The target is an outer membrane protein from an unclassified Dhillonvirus.

Target sequence: MSNYGYAIYDEHGRDVTGLLTPVFFLDKFTQPSGSKTYHNRPPGKSLKAGYVGTHTWNGTSWGAPSISVSDNTVSWSGFNAGESRFIYTYWG

Starting minibinder sequence: SPEVEDLFDEMMDAQRNPTKEKIRSVKRFGEELKERARKEGDYSDLEMVNQILAMFRAMEPELEALQ

Modelled complex:
Amino acid sequence: MSNYGYAIYDEHGRDVTGLLTPVFFLDKFTQPSGSKTYHNRPPGKSLKAGYVGTHTWNGTSWGAPSISVSDNTVSWSGFNAGESRFIYTYWG
Amino acid sequence: SPEVEDLFDEMMDAQRNPTKEKIRSVKRFGEELKERARKEGDYSDLEMVNQILAMFRAMEPELEALQ
Repeated sequence: MSNYGYAIYDEHGRDVTGLLTPVFFLDKFTQPSGSKTYHNRPPGKSLKAGYVGTHTWNGTSWGAPSISVSDNTVSWSGFNAGESRFIYTYWG
Repeated sequence: SPEVEDLFDEMMDAQRNPTKEKIRSVKRFGEELKERARKEGDYSDLEMVNQILAMFRAMEPELEALQ
């Protein structure tokens, strides 16, 4: 098993983390849940999302935050109110 | 922590003003936060800073090309 969550792979299974095409970061959201619809998507790009945070804080286990991207809308939930984690969006 | 959020905001600002000074400043800020988190045993912040710096490292060649 490769480094899931730590590396980006292309459709051929190559690790391209260091070759990531420059992205245009759109927003950072710190609230526990929410959604946003974007407009004016550049040709050839798709709305994408990720999060900054850890799954190993203080020994309490929980699942990864739920992040869903459909078309140009991102939705998220499952962030703990007391933890400093956030999601980010970008055209990629 | 609020400083980790500030680091991400500084990285996003570097997209809009990709000078060598700004790029260097973002990297310096990230290393300072990493060192502080390590000394304080704040493994949550340490992991988040490492994630942000990895993202910035991936952006860096294109930011330098924009100069």

All structures and outcomes here are computed, so the effect of each replacement is a prediction and not a measurement.

## Mutant 1: F8V

F8, in the binder's first helix, lies against target F25, K28, V52, F86 and Y88. Replacing it with valine is predicted to be very damaging, and the starting sequence remains the working design. No reliable bound arrangement emerges. Valine is hydrophobic too, but probably too short to span this largely aromatic patch.

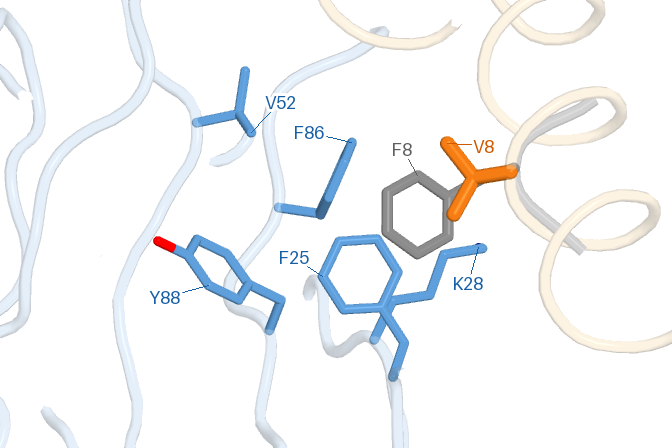
F8V beside target F25, K28, V52, F86 and Y88, with the old side chain gray, the new one orange and the target's residues blue. Throughout, dashed lines are the polar contacts of just the one model drawn; the text counts only contacts that most of the models share.

## Mutant 2: D9A/Q15K

In helix 1, D9 forms a salt bridge with target K28, while Q15 touches target F24 and F25 and hydrogen-bonds to the F25 backbone. The mutant is predicted to bind much worse and is dropped. Its placement is uncertain. Alanine cannot pair with a charge and lysine cannot reproduce an amide's hydrogen bonding, so either replacement could be responsible.

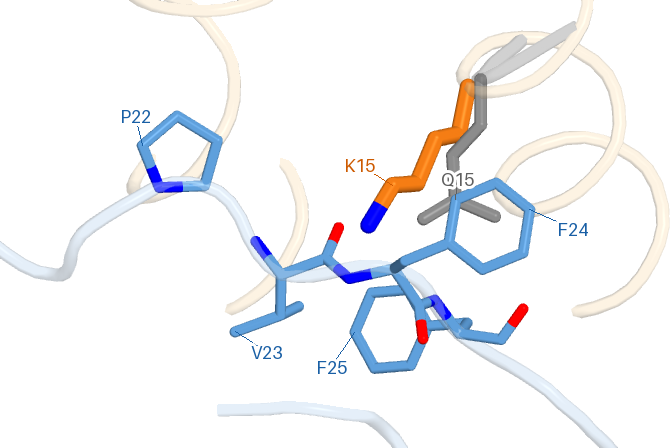
Q15K laid onto the earlier pose, near target P22, V23, F24 and F25.

## Mutant 3: E47A/A58L

In helix 3, E47 rests against target T54 and hydrogen-bonds to it, and A58 touches target L20. The predicted effect is negative, so neither replacement is kept. The complex cannot be modelled with confidence. The lost hydrogen bond may matter, or leucine may crowd a space that suited alanine.

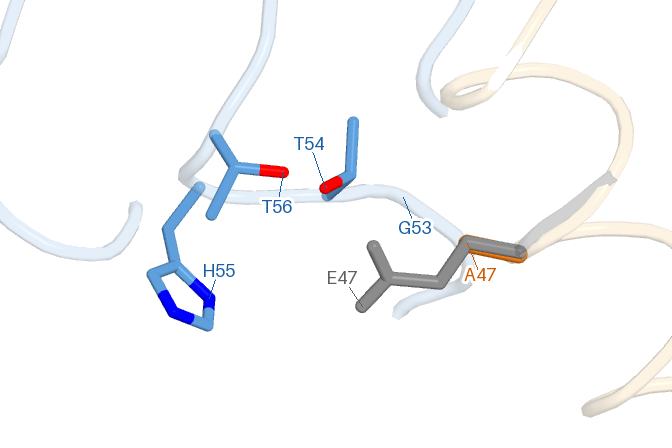
E47A laid onto the earlier pose, near target G53, T54, H55 and T56.

## Mutant 4: I52T/M59R

These helix 3 positions make hydrophobic contacts, I52 with target V52 and M59 with target F25. The pair is predicted to be highly damaging and is discarded. The binder finds no dependable position, plausibly because a hydroxyl and a charge are costly to bury against nonpolar side chains.

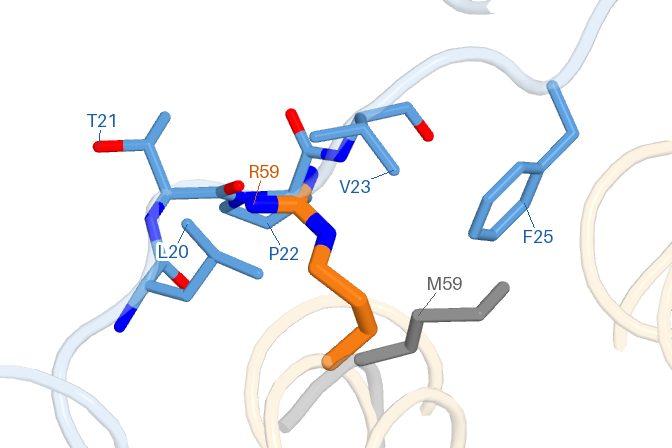
M59R laid onto the earlier pose, near target L20, T21, P22, V23 and F25.

## Mutant 5: P2S

P2, at the start of helix 1, has no consistent contact with the target. The mutant is predicted to bind better and becomes the working design. Serine makes no steady contact either, and binder Q51 stops leaning on target V52, so the contacts do not explain the gain.

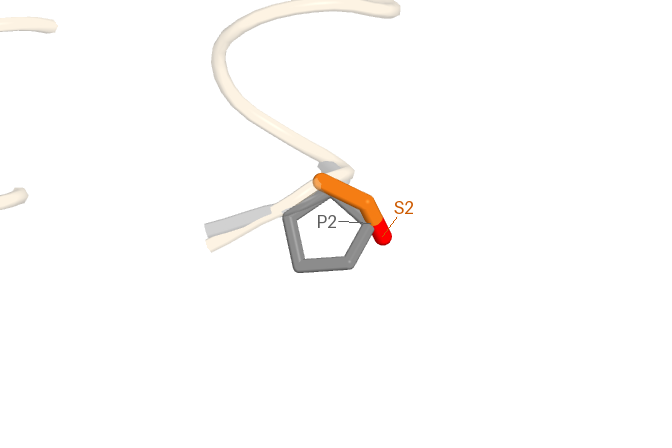
P2S, with no target residue close enough to be drawn.

## Mutant 6: E5Q

E5, in helix 1, lies against target K28 and F86. Here the predicted effect is strongly negative, and glutamate stays. Q5 only grazes target K28, T30, S84 and F86, and the binder shifts. Its M12 gains target L26, but its M48, I52 and L55 precursor M55 lose target G53, V52 and Y88, respectively. In this design, the glutamate may help hold the pose through its attraction to K28.

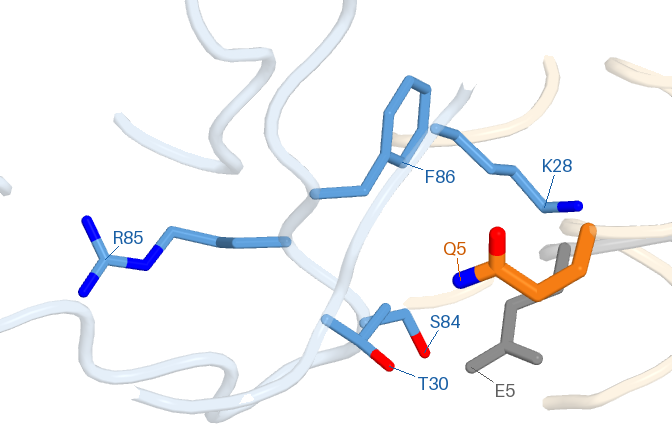
E5Q near target K28, T30, S84, R85 and F86.

## Mutant 7: E5N

The same glutamate, against target K28 and F86, now becomes a shorter amide. This mutant is predicted to bind worse and is set aside. N5 hydrogen-bonds to K28 and still touches F86, but the binder moves. Helix 3 gains contacts with target Y6, T17 and F24 while losing others at V52 and G53, which suggests that the new contacts are a poor exchange.

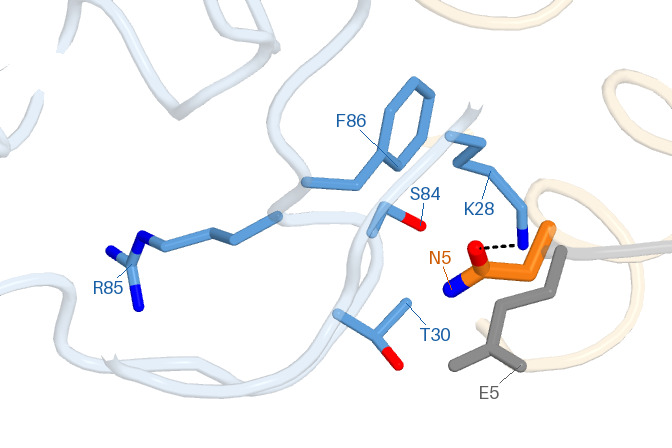
E5N near target K28, T30, S84, R85 and F86.

## Mutant 8: D6N/M59I

D6, in helix 1, makes no steady target contact, whereas M59 lies against target F25. The pair is predicted to be advantageous, and both replacements enter the working design. N6 also lacks a steady contact, and I59 keeps F25. The more rigid isoleucine may fit the ring better, though the removal of a charge at position 6 could also contribute.

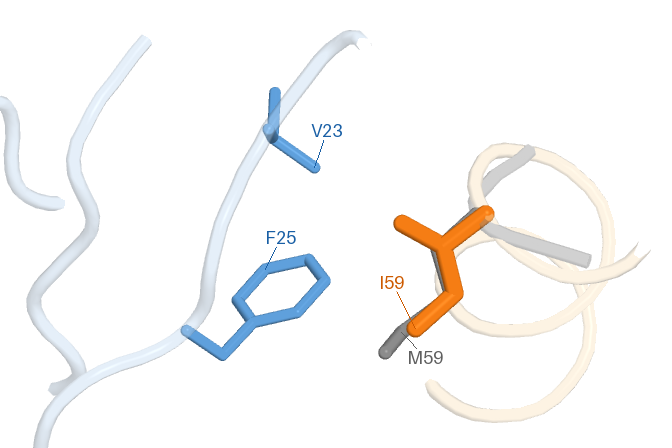
M59I near target V23 and F25, with the old binder laid onto the new pose.

## Mutant 9: F8L/L63F

F8 now touches target F25, K28, F86 and Y88, and L63, in helix 3, has no regular partner on the target. The mutant is predicted to bind far worse and is not kept. No convincing complex forms in the model. Losing the ring at position 8 is the likelier cause, given F8V, but added bulk at 63 cannot be excluded.

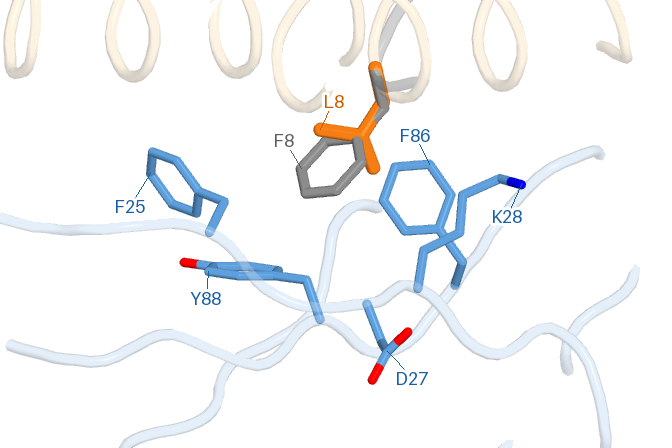
F8L laid onto the earlier pose, near target F25, D27, K28, F86 and Y88.

## Mutant 10: M55L/E62Y

In helix 3, M55 sits against target F25 and Y88, and E62 against target L20 and T21. The predicted effect is positive, and this becomes the working design. L55 keeps both aromatic partners, while Y62 lies on T21 and P22. The pose shifts, and binder R16 gains hydrogen bonds to the backbone of target Y6 and a salt bridge with target D15. Tyrosine stacks well on proline and leucine suits an aromatic surface, so either may account for the gain.

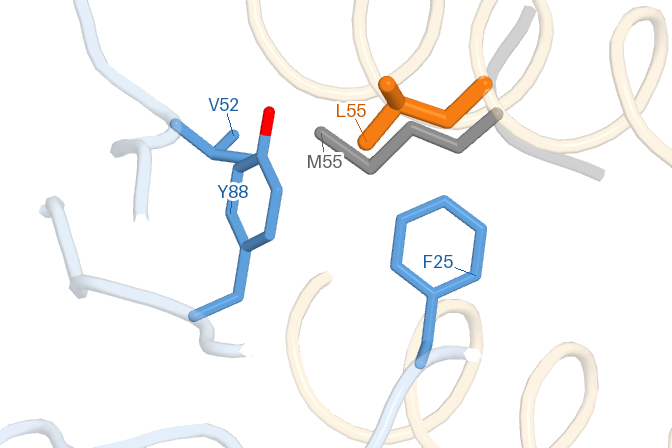
M55L near target F25, V52 and Y88.

## Mutant 11: E5Q/S25A

E5 now touches target K28, T30 and F86, while binder S25, in helix 2, has no steady target contact. The pair is predicted to be tolerated, without a gain, so the working design stands. Q5 keeps the same partners. Binder I59 gains target T21, and R16 loses bonds to target Y6, D15 and T17. The contrast with mutant 6 suggests that the need for glutamate depends on the surrounding sequence and pose.

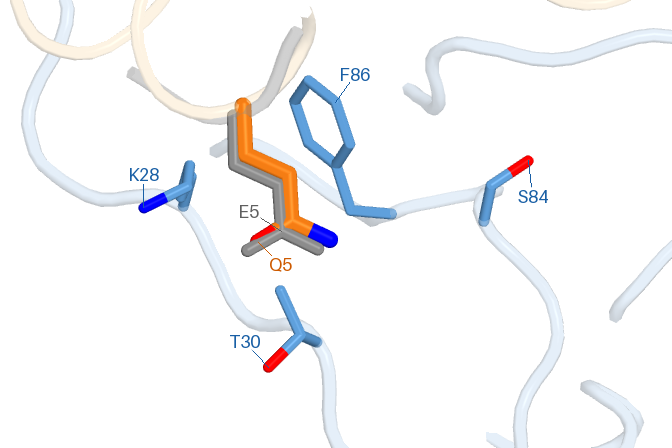
E5Q near target K28, T30, S84 and F86.

## Mutant 12: D9K/L55I

D9 holds the salt bridge to target K28, and L55 contacts target F25 and Y88. This combination is predicted to be very damaging and is dropped. K9 hardly reaches K28, while I55 keeps both contacts. Binder Q15 and R16 gain hydrogen bonds to the backbone of target V23 and F25, but R16 loses bonds to target Y6, D15 and T17. Repulsion between the lysines is a likely cause, although isoleucine's different branching may add to it.

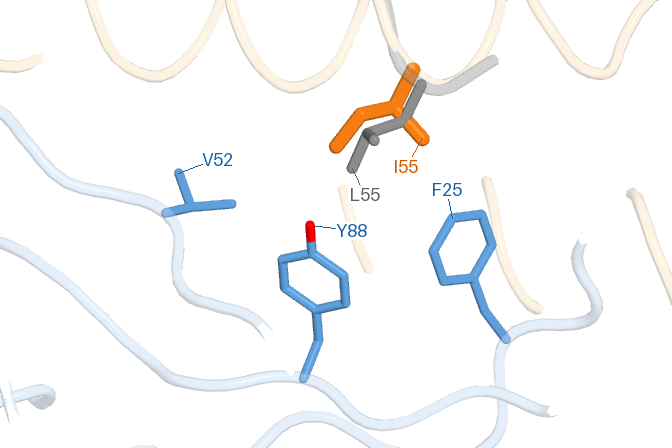
L55I near target F25, V52 and Y88.

## Mutant 13: F8N/Q51L

F8 rests on target K28, F86 and Y88. Q51, in helix 3, touches target V52 and hydrogen-bonds to the backbone of G53. The predicted effect is strongly negative, and both original residues stay. The model settles on no clear pose. Each replacement seems mismatched: asparagine brings a small polar group to an aromatic patch, and leucine's side chain cannot hydrogen-bond.

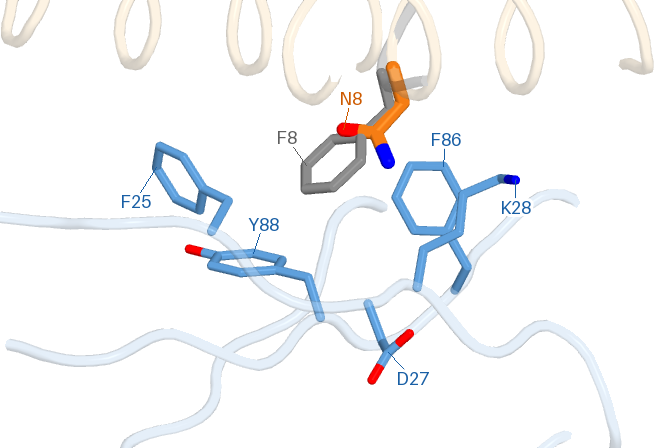
F8N laid onto the earlier pose, near target F25, D27, K28, F86 and Y88.

## Mutant 14: Q15L

Q15 lies along target F24 and F25 and hydrogen-bonds to the F25 backbone. With leucine here, the binder is predicted to bind much worse, so glutamine is retained. L15 only brushes F25. Binder E5 gains a salt bridge to target K28, but R16 loses its bonds to target Y6 and D15. Despite the aromatic neighbors, this position appears to need an amide that can satisfy the target's backbone.

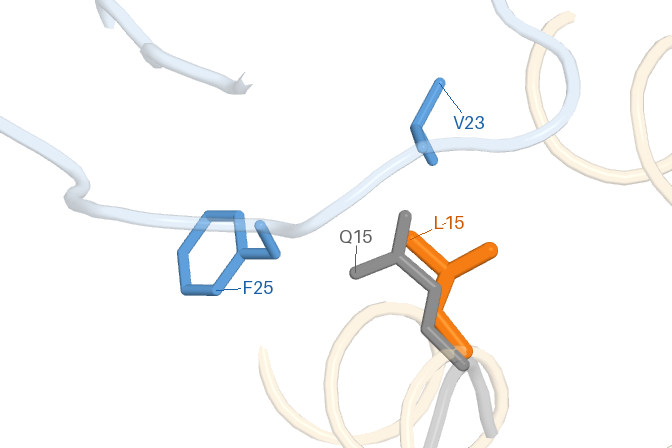
Q15L near target V23 and F25, with the old binder laid onto the new pose.

## Mutant 15: E5Q/E60K

E5 contacts target K28, T30 and F86, and E60, in helix 3, has no lasting target contact. The predicted effect is about neutral, and the working design is unchanged. Q5 keeps K28 and F86, and K60 finds no steady partner. As in mutant 11, binder I59 gains target T21 and R16 gives up several polar contacts, so those R16 bonds seem not to be essential.

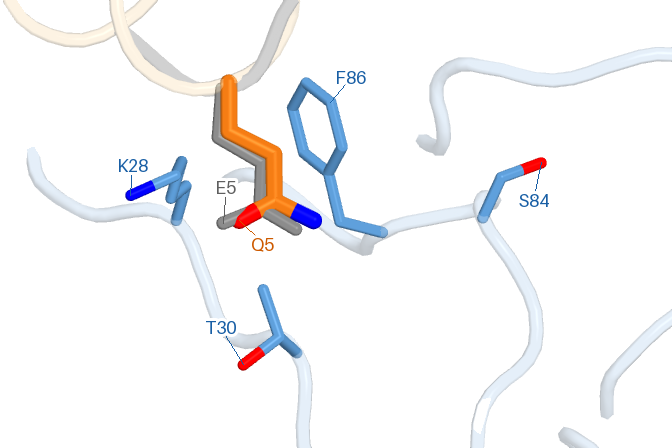
E5Q near target K28, T30, S84 and F86.

## Mutant 16: F8I/I59V

F8 touches target K28, F86 and Y88, and I59 touches target V23 and F25. The mutant is predicted to bind far worse and is discarded. In a shifted pose, I8 no longer reaches Y88, V59 trades F25 for target P22, and binder R16 loses its bonds to target Y6 and D15. Both smaller side chains probably leave the aromatic surface underfilled.

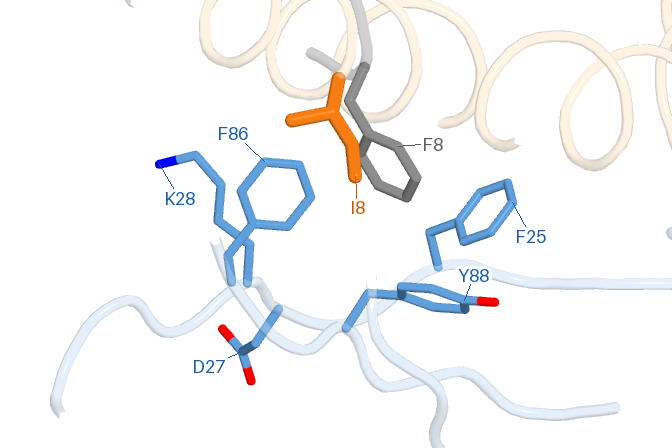
F8I near target F25, D27, K28, F86 and Y88.

## Mutant 17: D9S/M48K

D9 pairs with target K28, and M48, in helix 3, lies across target V52, G53, S84 and F86. These replacements are predicted to be tolerated but bring no advantage, so they are not carried forward. S9 hydrogen-bonds to K28. K48 loses F86, keeps the other contacts and hydrogen-bonds to the backbone of target E83. Serine may partly substitute for the salt bridge, while lysine's long aliphatic stem may stand in for methionine.

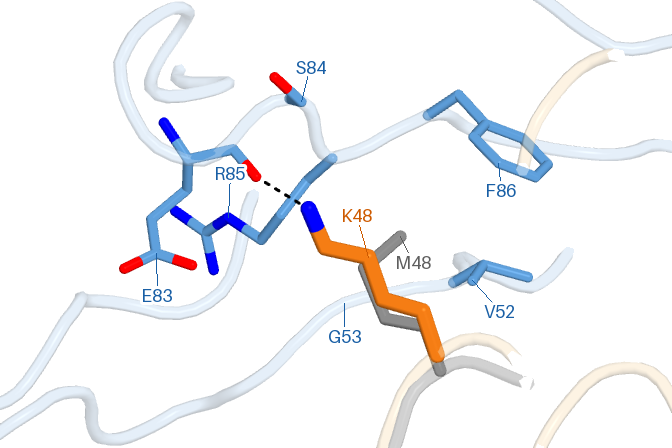
M48K near target V52, G53, E83, S84, R85 and F86.

## Mutant 18: Q15R/I52F

Q15 contacts target F24 and F25, including the F25 backbone, and I52 touches target V52. The pair is predicted to be severely damaging and is not adopted. No trustworthy pose results. Arginine may be unable to mimic the amide, and phenylalanine may be too large against V52.

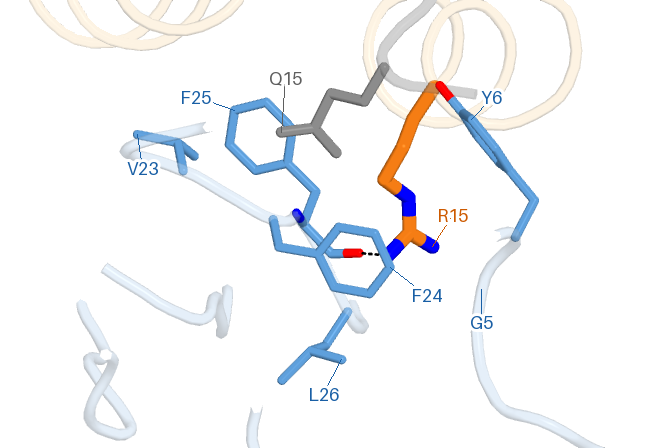
Q15R laid onto the earlier pose, near target G5, Y6, V23, F24, F25 and L26.

## What the target favors

The best design is mutant 10, carrying P2S/D6N/M55L/M59I/E62Y. It is predicted to bind far better than the starting design, with a confidently modelled interface.

Final sequence: SSEVENLFDEMMDAQRNPTKEKIRSVKRFGEELKERARKEGDYSDLEMVNQILALFRAIEPYLEALQ

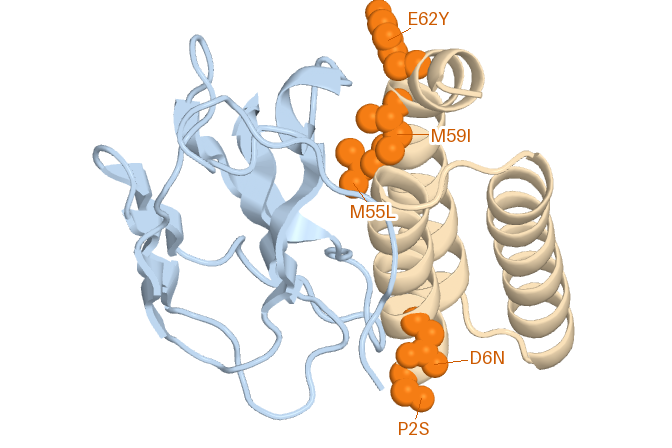
The final complex, with the target pale blue, the binder pale orange and the side chains that differ from the start as orange spheres.

The predictions favor hydrophobic coverage of target F25, V52, F86 and Y88 by helices 1 and 3. Binder F8 is central: every mutant lacking it fares much worse, although only F8V tests the position alone. M11, M12, I52, L55 and I59 supply further nonpolar contacts, and Y62 extends the interface to target T21 and P22. The support for L55, I59 and Y62 comes from paired replacements.

Among polar residues, the predictions most clearly favor Q15, which bonds to the target's F25 backbone. They also support, less directly, keeping E47 and Q51 for their hydrogen bonds to target T54 and G53. Near target K28, glutamate is the safest choice at position 5, and aspartate or serine suits position 9. Position 48 accepts methionine or, alongside S9, lysine.

The changes to avoid, on these predictions, are shrinking F8 and giving up the amide at position 15. Paired replacements also warn against a positive charge facing target K28, polar or charged side chains at positions 52 and 59, and extra bulk at 52.